User: The target is a DUF6878 domain-containing protein.

Target sequence: MTNPQIDYAAMAAQWRAERETTLKATRTELLAQLRALGINEVTAEYEGYGDSGNVEDVTVQPAEVKLSEALATEVGDFAWSLAYHHHPGFENNEGGYGTMTWDIAADSITLDHADRYVECSHSYDEGL

Starting nanobody sequence: EVQLLESGGGLVQPGGSLRLSCAASGFRVRKSVMSWVRQAPGKGPEWVSGIEIFGGNTYYADSVKGRFTISRDNSKNTLYLQMNSLRAEDTAVYYCAKHADGVFGVDAISYRGQGTLVTVSS

Predicted starting complex, target first:
Amino acid sequence: MTNPQIDYAAMAAQWRAERETTLKATRTELLAQLRALGINEVTAEYEGYGDSGNVEDVTVQPAEVKLSEALATEVGDFAWSLAYHHHPGFENNEGGYGTMTWDIAADSITLDHADRYVECSHSYDEGL
Amino acid sequence: EVQLLESGGGLVQPGGSLRLSCAASGFRVRKSVMSWVRQAPGKGPEWVSGIEIFGGNTYYADSVKGRFTISRDNSKNTLYLQMNSLRAEDTAVYYCAKHADGVFGVDAISYRGQGTLVTVSS
């Protein structure tokens, strides 16, 4: 028996598909909980920089509904996971940031994402 | 600044066990795709095991399935590799790796530590 060659491209494709499956399952579970609380909209803001990052706040409509700490953490982790899925490694270097907006009634999510970059201003001088 | 520090390597007899640790700083291990990669003398790097963000799935190369277990302790920001039933072919320098694009494998490594040597010998 020869040693099999590792096909990293095929493995990566499988693992991306499994991540998508996990995201869909989490989305379904959270949607049910959020609907049970009478929430119509969820907003989560995230930021990454220097190879790290955080989800700042999870807010909801109507605003008087309070999420438990556990549910707020789960929604924040979901927002990070979704951002990471669409923009893997976005927290690296100059980083990026964005907002997940989830229409709970329609079950529609938008991700408004920005990547940061550095540009240089060049000049040339003569004549002392 | 991202830092990864592997430890726990050493000399062990065939059939023995070791637990490798990777102390991470500058980022949260639970928010990144992390893996263990090893490199035997004179050979190219080999991906060993990986773990998804937020307690997601774990994955293993066929050569280590059933013998190795990847895990993390989020409170200590530390990644682990439990290695059991060690064999001579497991001899390598083991590296903890943070992946740039969230994809496992040797090609997508953003950061790795200095490594820790595991020698499996009689």
């Amino acid at each position: 028996m020869t040693n099999p060659q590792i096909d990293y491209a095929a493995m990566a494709a499988q693992w991306r598909a499994e991540r998508e499956t996990t995201l869909k399952a989490t989305r379904t579970e959270l949607l049910a909980q959020l609907r049970a609380l009478g929430i119509n909209e969820v907003t989560a803001e995230y930021e990454g920089y220097g190879d790290s990052g955080n989800v700042e706040d999870v807010t909801v409509q109507p605003a008087e509904v309070k999420l438990s700490e556990a549910l707020a953490t789960e929604v924040g982790d979901f927002a990070w996971s979704l951002a990471y899925h669409h923009h893997p490694g976005f927290e690296n270097n100059e980083g990026g940031y964005g907002t997940m907006t989830w229409d709970i009634a329609a079950d529609s999510i938008t991700l408004d994402h920005a990547d940061r970059y550095v540009e240089c201003s060049h000049s040339y001088d003569e004549g002392l | 600044e991202v830092q990864l520090l592997e430890s726990g390597g050493g000399l062990v007899q065939p059939g023995g066990s070791l637990r490798l640790s990777c102390a991470a700083s500058g980022f949260r291990v639970r928010k990144s795709v992390m893996s263990w990669v090893r490199q035997a003398p004179g050979k190219g790097p080999e991906w060993v095991s990986g773990i998804e963000i937020f307690g997601g799935n774990t994955y293993y190369a066929d050569s280590v399935k059933g013998r190795f277990t990847i895990s993390r302790d989020n409170s200590k920001n530390t990644l682990y590799l439990q290695m059991n039933s060690l064999r001579a072919e497991d001899t390598a320098v083991y590296y903890c790796a943070k992946h740039a694009d969230g994809v496992f494998g040797v090609d997508a490594i953003s950061y790795r530590g200095q490594g820790t040597l595991v020698t499996v010998s009689s």

Every structure and effect discussed here is predicted, and none comes from a binding measurement.

What does R28S in the binder's CDR1 do?

Advisor: It is predicted to be harmless, with no real gain either. Neither arginine nor serine keeps a steady contact with the target, which probably explains why removing the charge matters so little. The starting design remains the current lead.

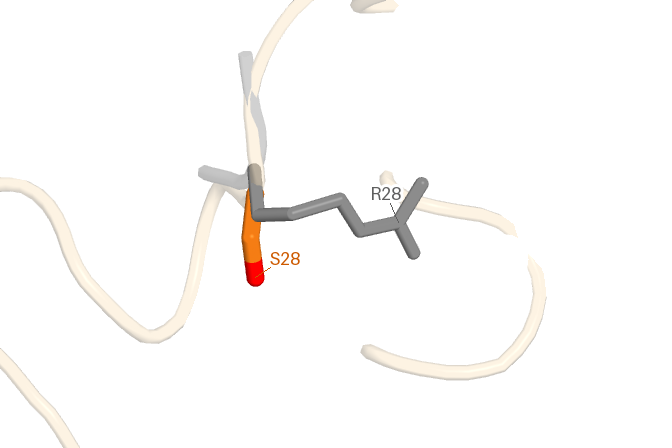
R28S is shown with the old side chain gray and the new one orange; target residues, blue in other close-ups, are too distant to appear. The close-ups each come from a single predicted structure, whose polar contacts are dashed; a bond that most other predictions lack is treated as absent in the text.

User: What about V33W+G102R+S110Y, across CDR1 and CDR3?

Advisor: This variant is predicted to be harmful and is dropped. V33 rests against target Y84, whereas the much larger tryptophan lies against target W15. In CDR3, R102 reaches target G89 and N92, where glycine only grazed the nearby surface, and position 110 stays marginal. The binder also adopts a different pose, suggesting that the added bulk does not fit the original one, though no single swap can be blamed.

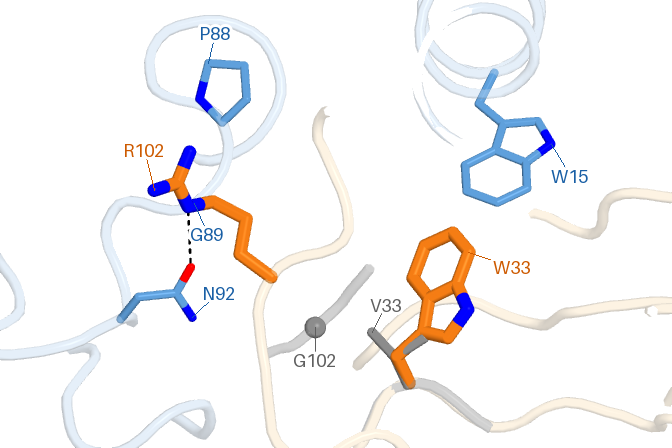
G102R and V33W appear with target W15, P88, G89 and N92, the old binder overlaid on the new pose.

User: How does Y59N+F104V fare?

Advisor: The prediction is neutral, so the current lead stays. In CDR2, Y59 packs against target W15 and hydrogen-bonds to E18, while N59 lies against target M11 and W15. In CDR3, shrinking F104 to valine gives up its packing with W15. Binder N57 picks up a contact with E18, which may offset part of the loss.

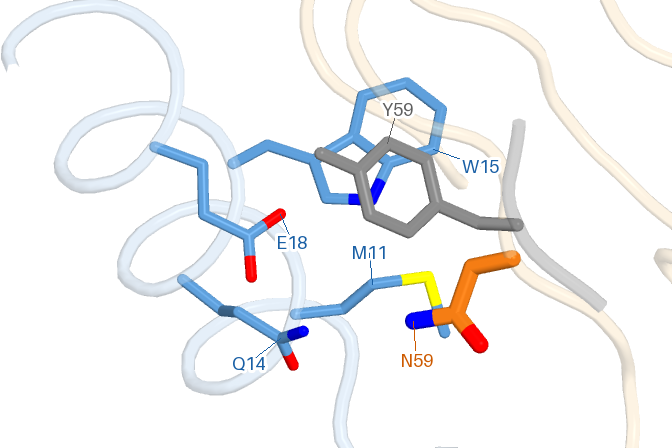
Y59N is shown beside target M11, Q14, W15 and E18.

User: And G102D in CDR3?

Advisor: It is predicted to be harmless but no better, and is not kept. Where glycine hardly meets the target, aspartate forms salt bridges with target R16 and R19 and touches P88. The charges are complementary, so the contacts do not explain the lack of benefit.

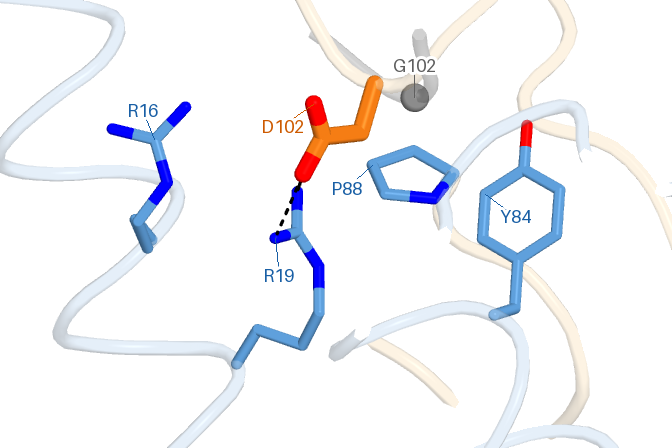
G102D is shown with target R16, R19, Y84 and P88.

User: What happens with G26T in CDR1?

Advisor: This swap is predicted to be helpful, and the variant becomes the current lead. Glycine skims target G50, D51 and S52, and threonine only brushes S52, so direct contact explains little. Nearby, the backbone of binder V2 gains a hydrogen bond to target D51. Threonine is less flexible than glycine and may steady this edge of the binder.

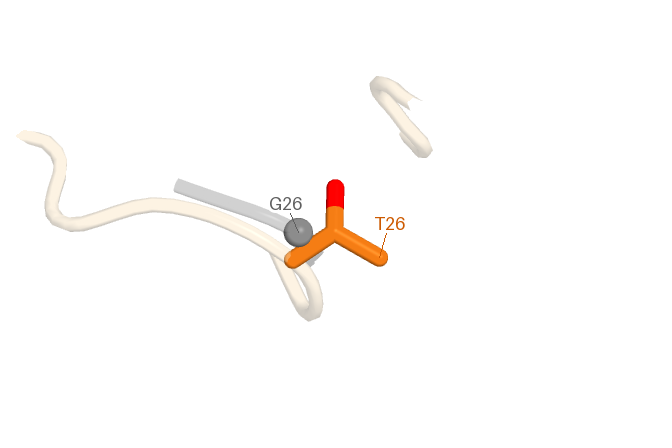
G26T is shown with no target residue near enough to draw.

User: What does K31R+V33I+E52D do?

Advisor: Together these swaps are predicted to be harmful, so the current lead is unchanged. In CDR1, K31 hydrogen-bonds to target G53 and N54; arginine trades those bonds for a salt bridge with target D77 while staying against W80. I33 adds target W15 to its contact with Y84. In CDR2, D52 keeps the salt bridge to target R19 and also meets W15. Elsewhere, binder F54 moves off target W80 toward T22, L23 and T26, and hydrogen bonds from binder V2 and N57 disappear. Those losses may outweigh the gains.

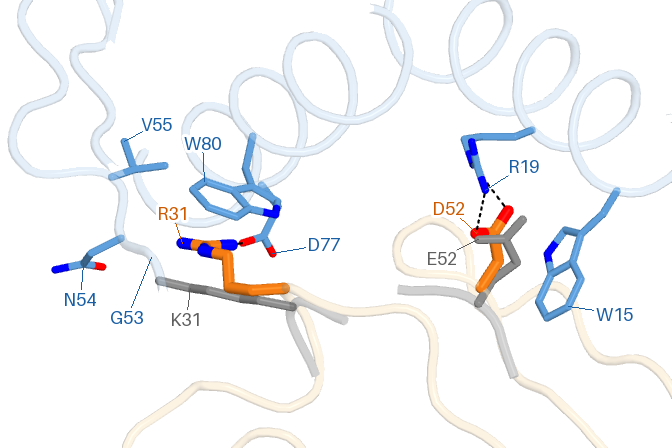
K31R and E52D are shown among target W15, R19, G53, N54, D77 and W80.

User: And E52D by itself?

Advisor: Alone, it is predicted to be harmful and is set aside. Both acids pair with target R19, but the shorter aspartate loses glutamate's packing against that arginine and instead touches and hydrogen-bonds to target W15. The bond from binder V2 to target D51 also goes. Keeping the charge is apparently not enough in this setting.

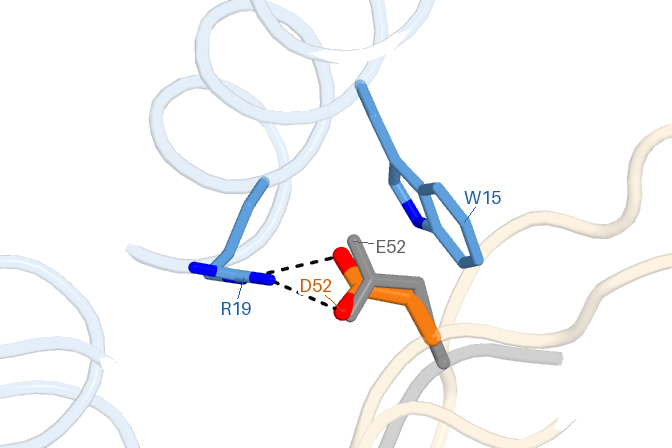
E52D is shown with target W15 and R19.

User: How about K31R+E52D+A100M?

Advisor: This combination is predicted to be helpful, and all three swaps enter the current lead. R31 forms a salt bridge with target D77 while keeping lysine's contacts with target N54 and W80. D52 pairs with target R19 and rests against W15. In CDR3, A100's backbone bond to target G89 gives way to methionine packing against N92. Binder R28 also gains contact with target N54.

K31R and E52D fare badly alongside V33I, so their value seems to depend on their company. Methionine's longer reach may contribute, but A100M is not tested alone.

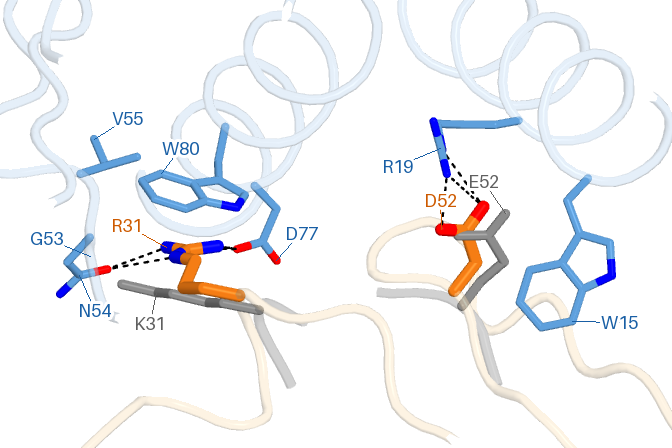
K31R and E52D appear with target W15, R19, N54, D77 and W80.

User: What comes of F54K+K98L+F104I?

Advisor: It is predicted to be severely harmful and is discarded. In the current lead, F54 in CDR2 lies against target T22, L23, T26, D77, F78 and S81. In CDR3, K98 forms a salt bridge with target E91, and F104 covers target M11 and W15. The variant cannot be placed reliably on the target, so its contacts are unknown. It removes two aromatic rings and a paired charge, any of which could matter.

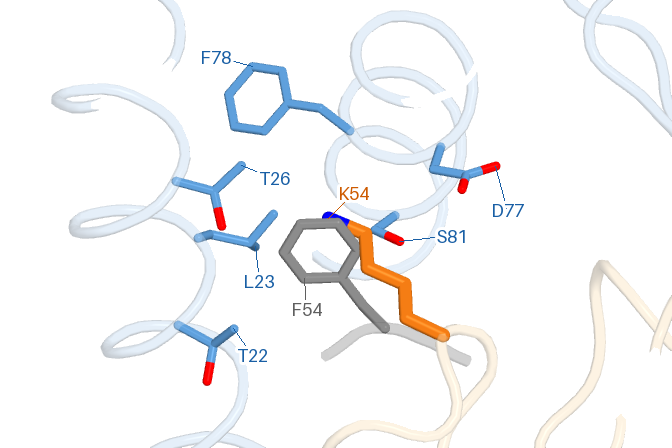
F54K is overlaid on the earlier design's pose, with target T22, L23, T26, D77, F78 and S81.

User: What about K98N alone?

Advisor: This single swap is predicted to be very harmful, and K98 stays. Lysine lies against target D51, pairs with E91 and hydrogen-bonds to N92. With asparagine, no dependable pose emerges. This acidic patch probably needs a long, positively charged side chain, which would also fit the result for the variant containing K98L.

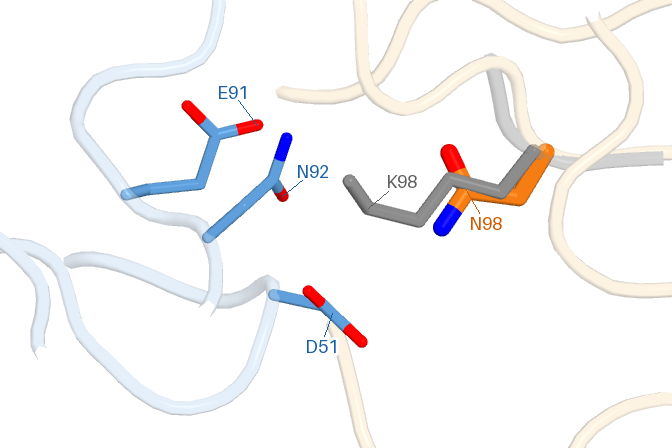
K98N is shown with target D51, E91 and N92.

User: How does R31Y+D52E do?

Advisor: The pair is predicted to be strongly harmful and is not carried forward. Tyrosine still lies against target W80 and finds a hydrogen bond to the backbone of V55, but it loses arginine's salt bridge to D77 and its bond to target N54. E52 keeps the pairing with target R19. Since glutamate is preferred in the earlier single comparison, suspicion falls on losing the charge at position 31, although the swaps are not separated here.

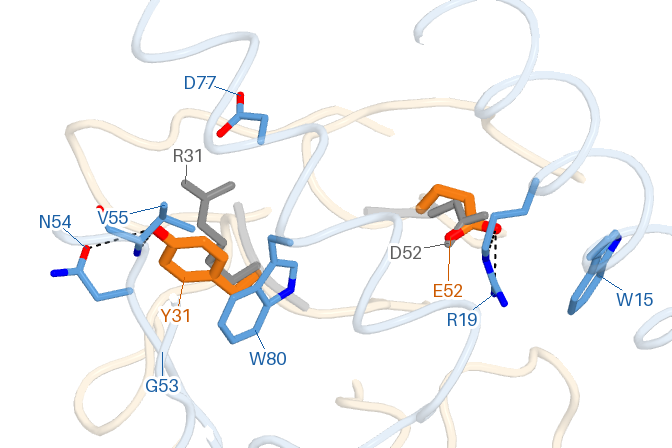
R31Y and D52E are shown with target W15, R19, N54, V55, D77 and W80.

User: And R30H+R31V+G50I?

Advisor: These swaps are predicted to be harmful, leaving the current lead in place. Both CDR1 arginines form salt bridges with target D77; H30 only grazes it, and V31 retains just the packing against target W80. In CDR2, I50 presses against target W15, which glycine scarcely reaches. The pose shifts and binder V33 leaves target Y84. Binder R28 takes over a salt bridge to D77, apparently without making up for the rest.

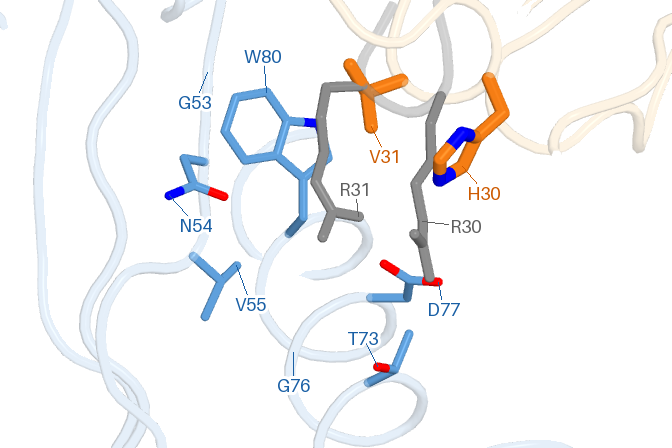
R31V and R30H are shown near target N54, T73, G76, D77 and W80.

User: What is the effect of G50W+I51L+V106Y?

Advisor: The predicted effect is harmful, so the variant is dropped. In CDR2, W50 reaches target I6, Y8 and W15, far more than glycine does, while position 51 remains peripheral. In CDR3, Y106 loses valine's faint contact with target Y8. Framework W47 leaves target M11, and binder R28 and R31 lose their packing and hydrogen bond with target N54. Both variants that enlarge binder G50 fare worse and lose that W47 contact, hinting at crowding, though both contain other swaps.

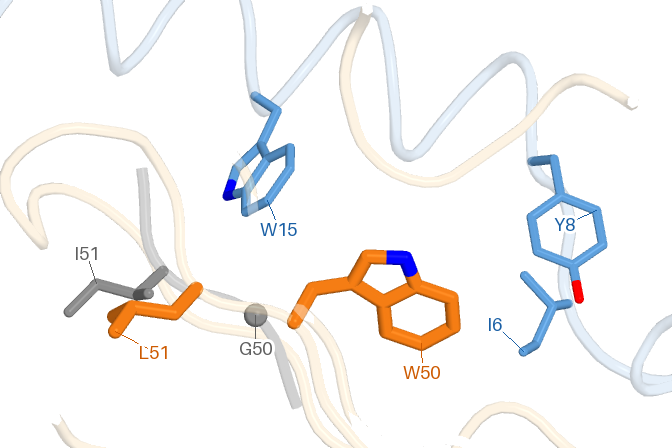
G50W and I51L are shown with target I6, Y8 and W15.

User: What does I53L+F54N in CDR2 do?

Advisor: It is predicted to be helpful, and both swaps join the current lead. Leucine keeps isoleucine's packing against target S81 and Y84 and adds W80. At binder position 54, the ring's broad contact is replaced by hydrogen bonds to target S81 and the backbone of D77. This helix may suit a small polar residue beside a hydrophobic one, but the credit belongs to the pair.

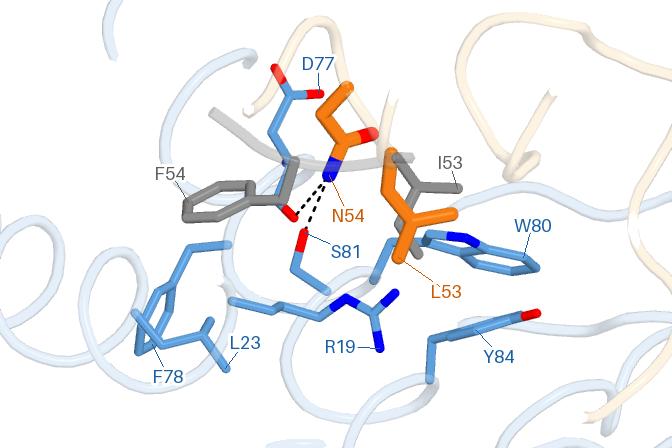
F54N and I53L are shown with target R19, L23, D77, F78, W80, S81 and Y84.

User: How about D107E in CDR3?

Advisor: It is predicted to be harmless, making essentially no difference, and D107 stays. Neither acid holds a steady contact with the target. Binder R28 and N57 gain hydrogen bonds to target S52 and T22, respectively, without evident benefit.

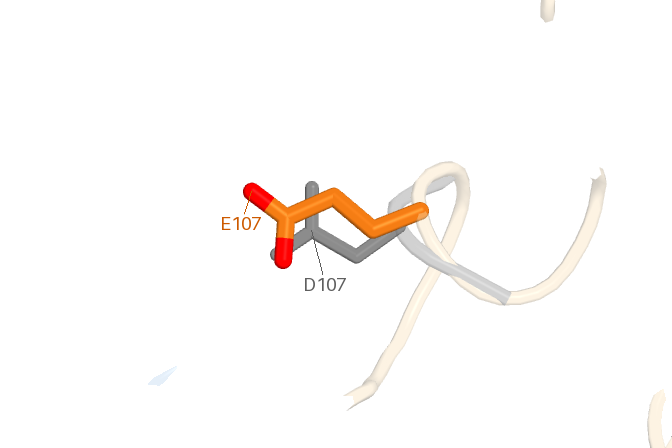
D107E is shown with no target residue close enough to include.

User: And T26G+D101Y+A108G?

Advisor: This variant is predicted to be harmful and is not adopted. Position 26 only brushes target S52 either way. In CDR3, Y101 settles against target G89, which aspartate merely skims, and position 108 has no steady contact. Binder E1 loses its backbone bonds to target G50 and D51, and R28 loses its bond to target G53, although new contacts form elsewhere. Undoing the helpful G26T is a plausible cause, but the other swaps may contribute.

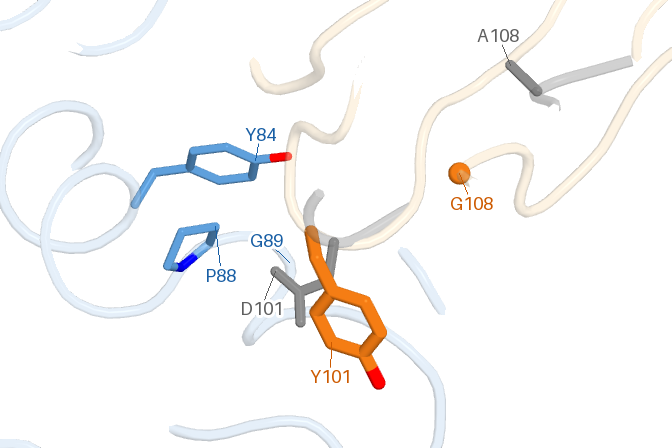
D101Y and A108G are shown with target Y84, P88 and G89.

User: Which design comes out best overall?

Advisor: The one carrying G26T+K31R+E52D+I53L+F54N+A100M. It is predicted to be far better than the start, and its interface is modelled with confidence.

Its sequence: EVQLLESGGGLVQPGGSLRLSCAASTFRVRRSVMSWVRQAPGKGPEWVSGIDLNGGNTYYADSVKGRFTISRDNSKNTLYLQMNSLRAEDTAVYYCAKHMDGVFGVDAISYRGQGTLVTVSS

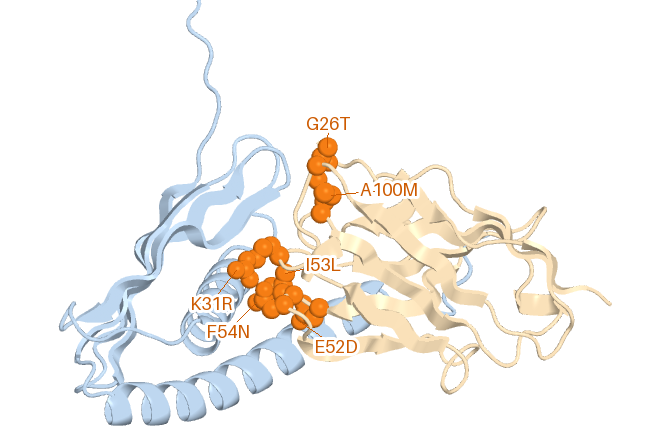
The whole final complex is shown with the target pale blue, the binder pale orange and the side chains that differ from the start as orange spheres.

User: What does this target want from a binder?

Advisor: The predictions favor positive side chains facing its acidic patches. The clearest case is binder K98 against target E91 and N92, followed by R30 and R31 against target D77. An acid at binder position 52 pairs with target R19, with aspartate succeeding only in combination.

They also favor hydrophobic cover for the target's helices: binder V33 and L53 around target W80 and Y84, and binder W47, Y59 and F104 around target Y8, M11 and W15. The best design pairs L53 with a hydrogen-bonding asparagine at binder position 54, places M100 against target D51 and N92, and has threonine rather than glycine at position 26.

The predictions argue against removing the charge at binder position 98 and, on evidence from combined swaps, against uncharged residues at 30 and 31 or added bulk at 33 and 50. Extra contacts alone are a poor guide, since even the new salt bridges from binder position 102 bring no predicted gain.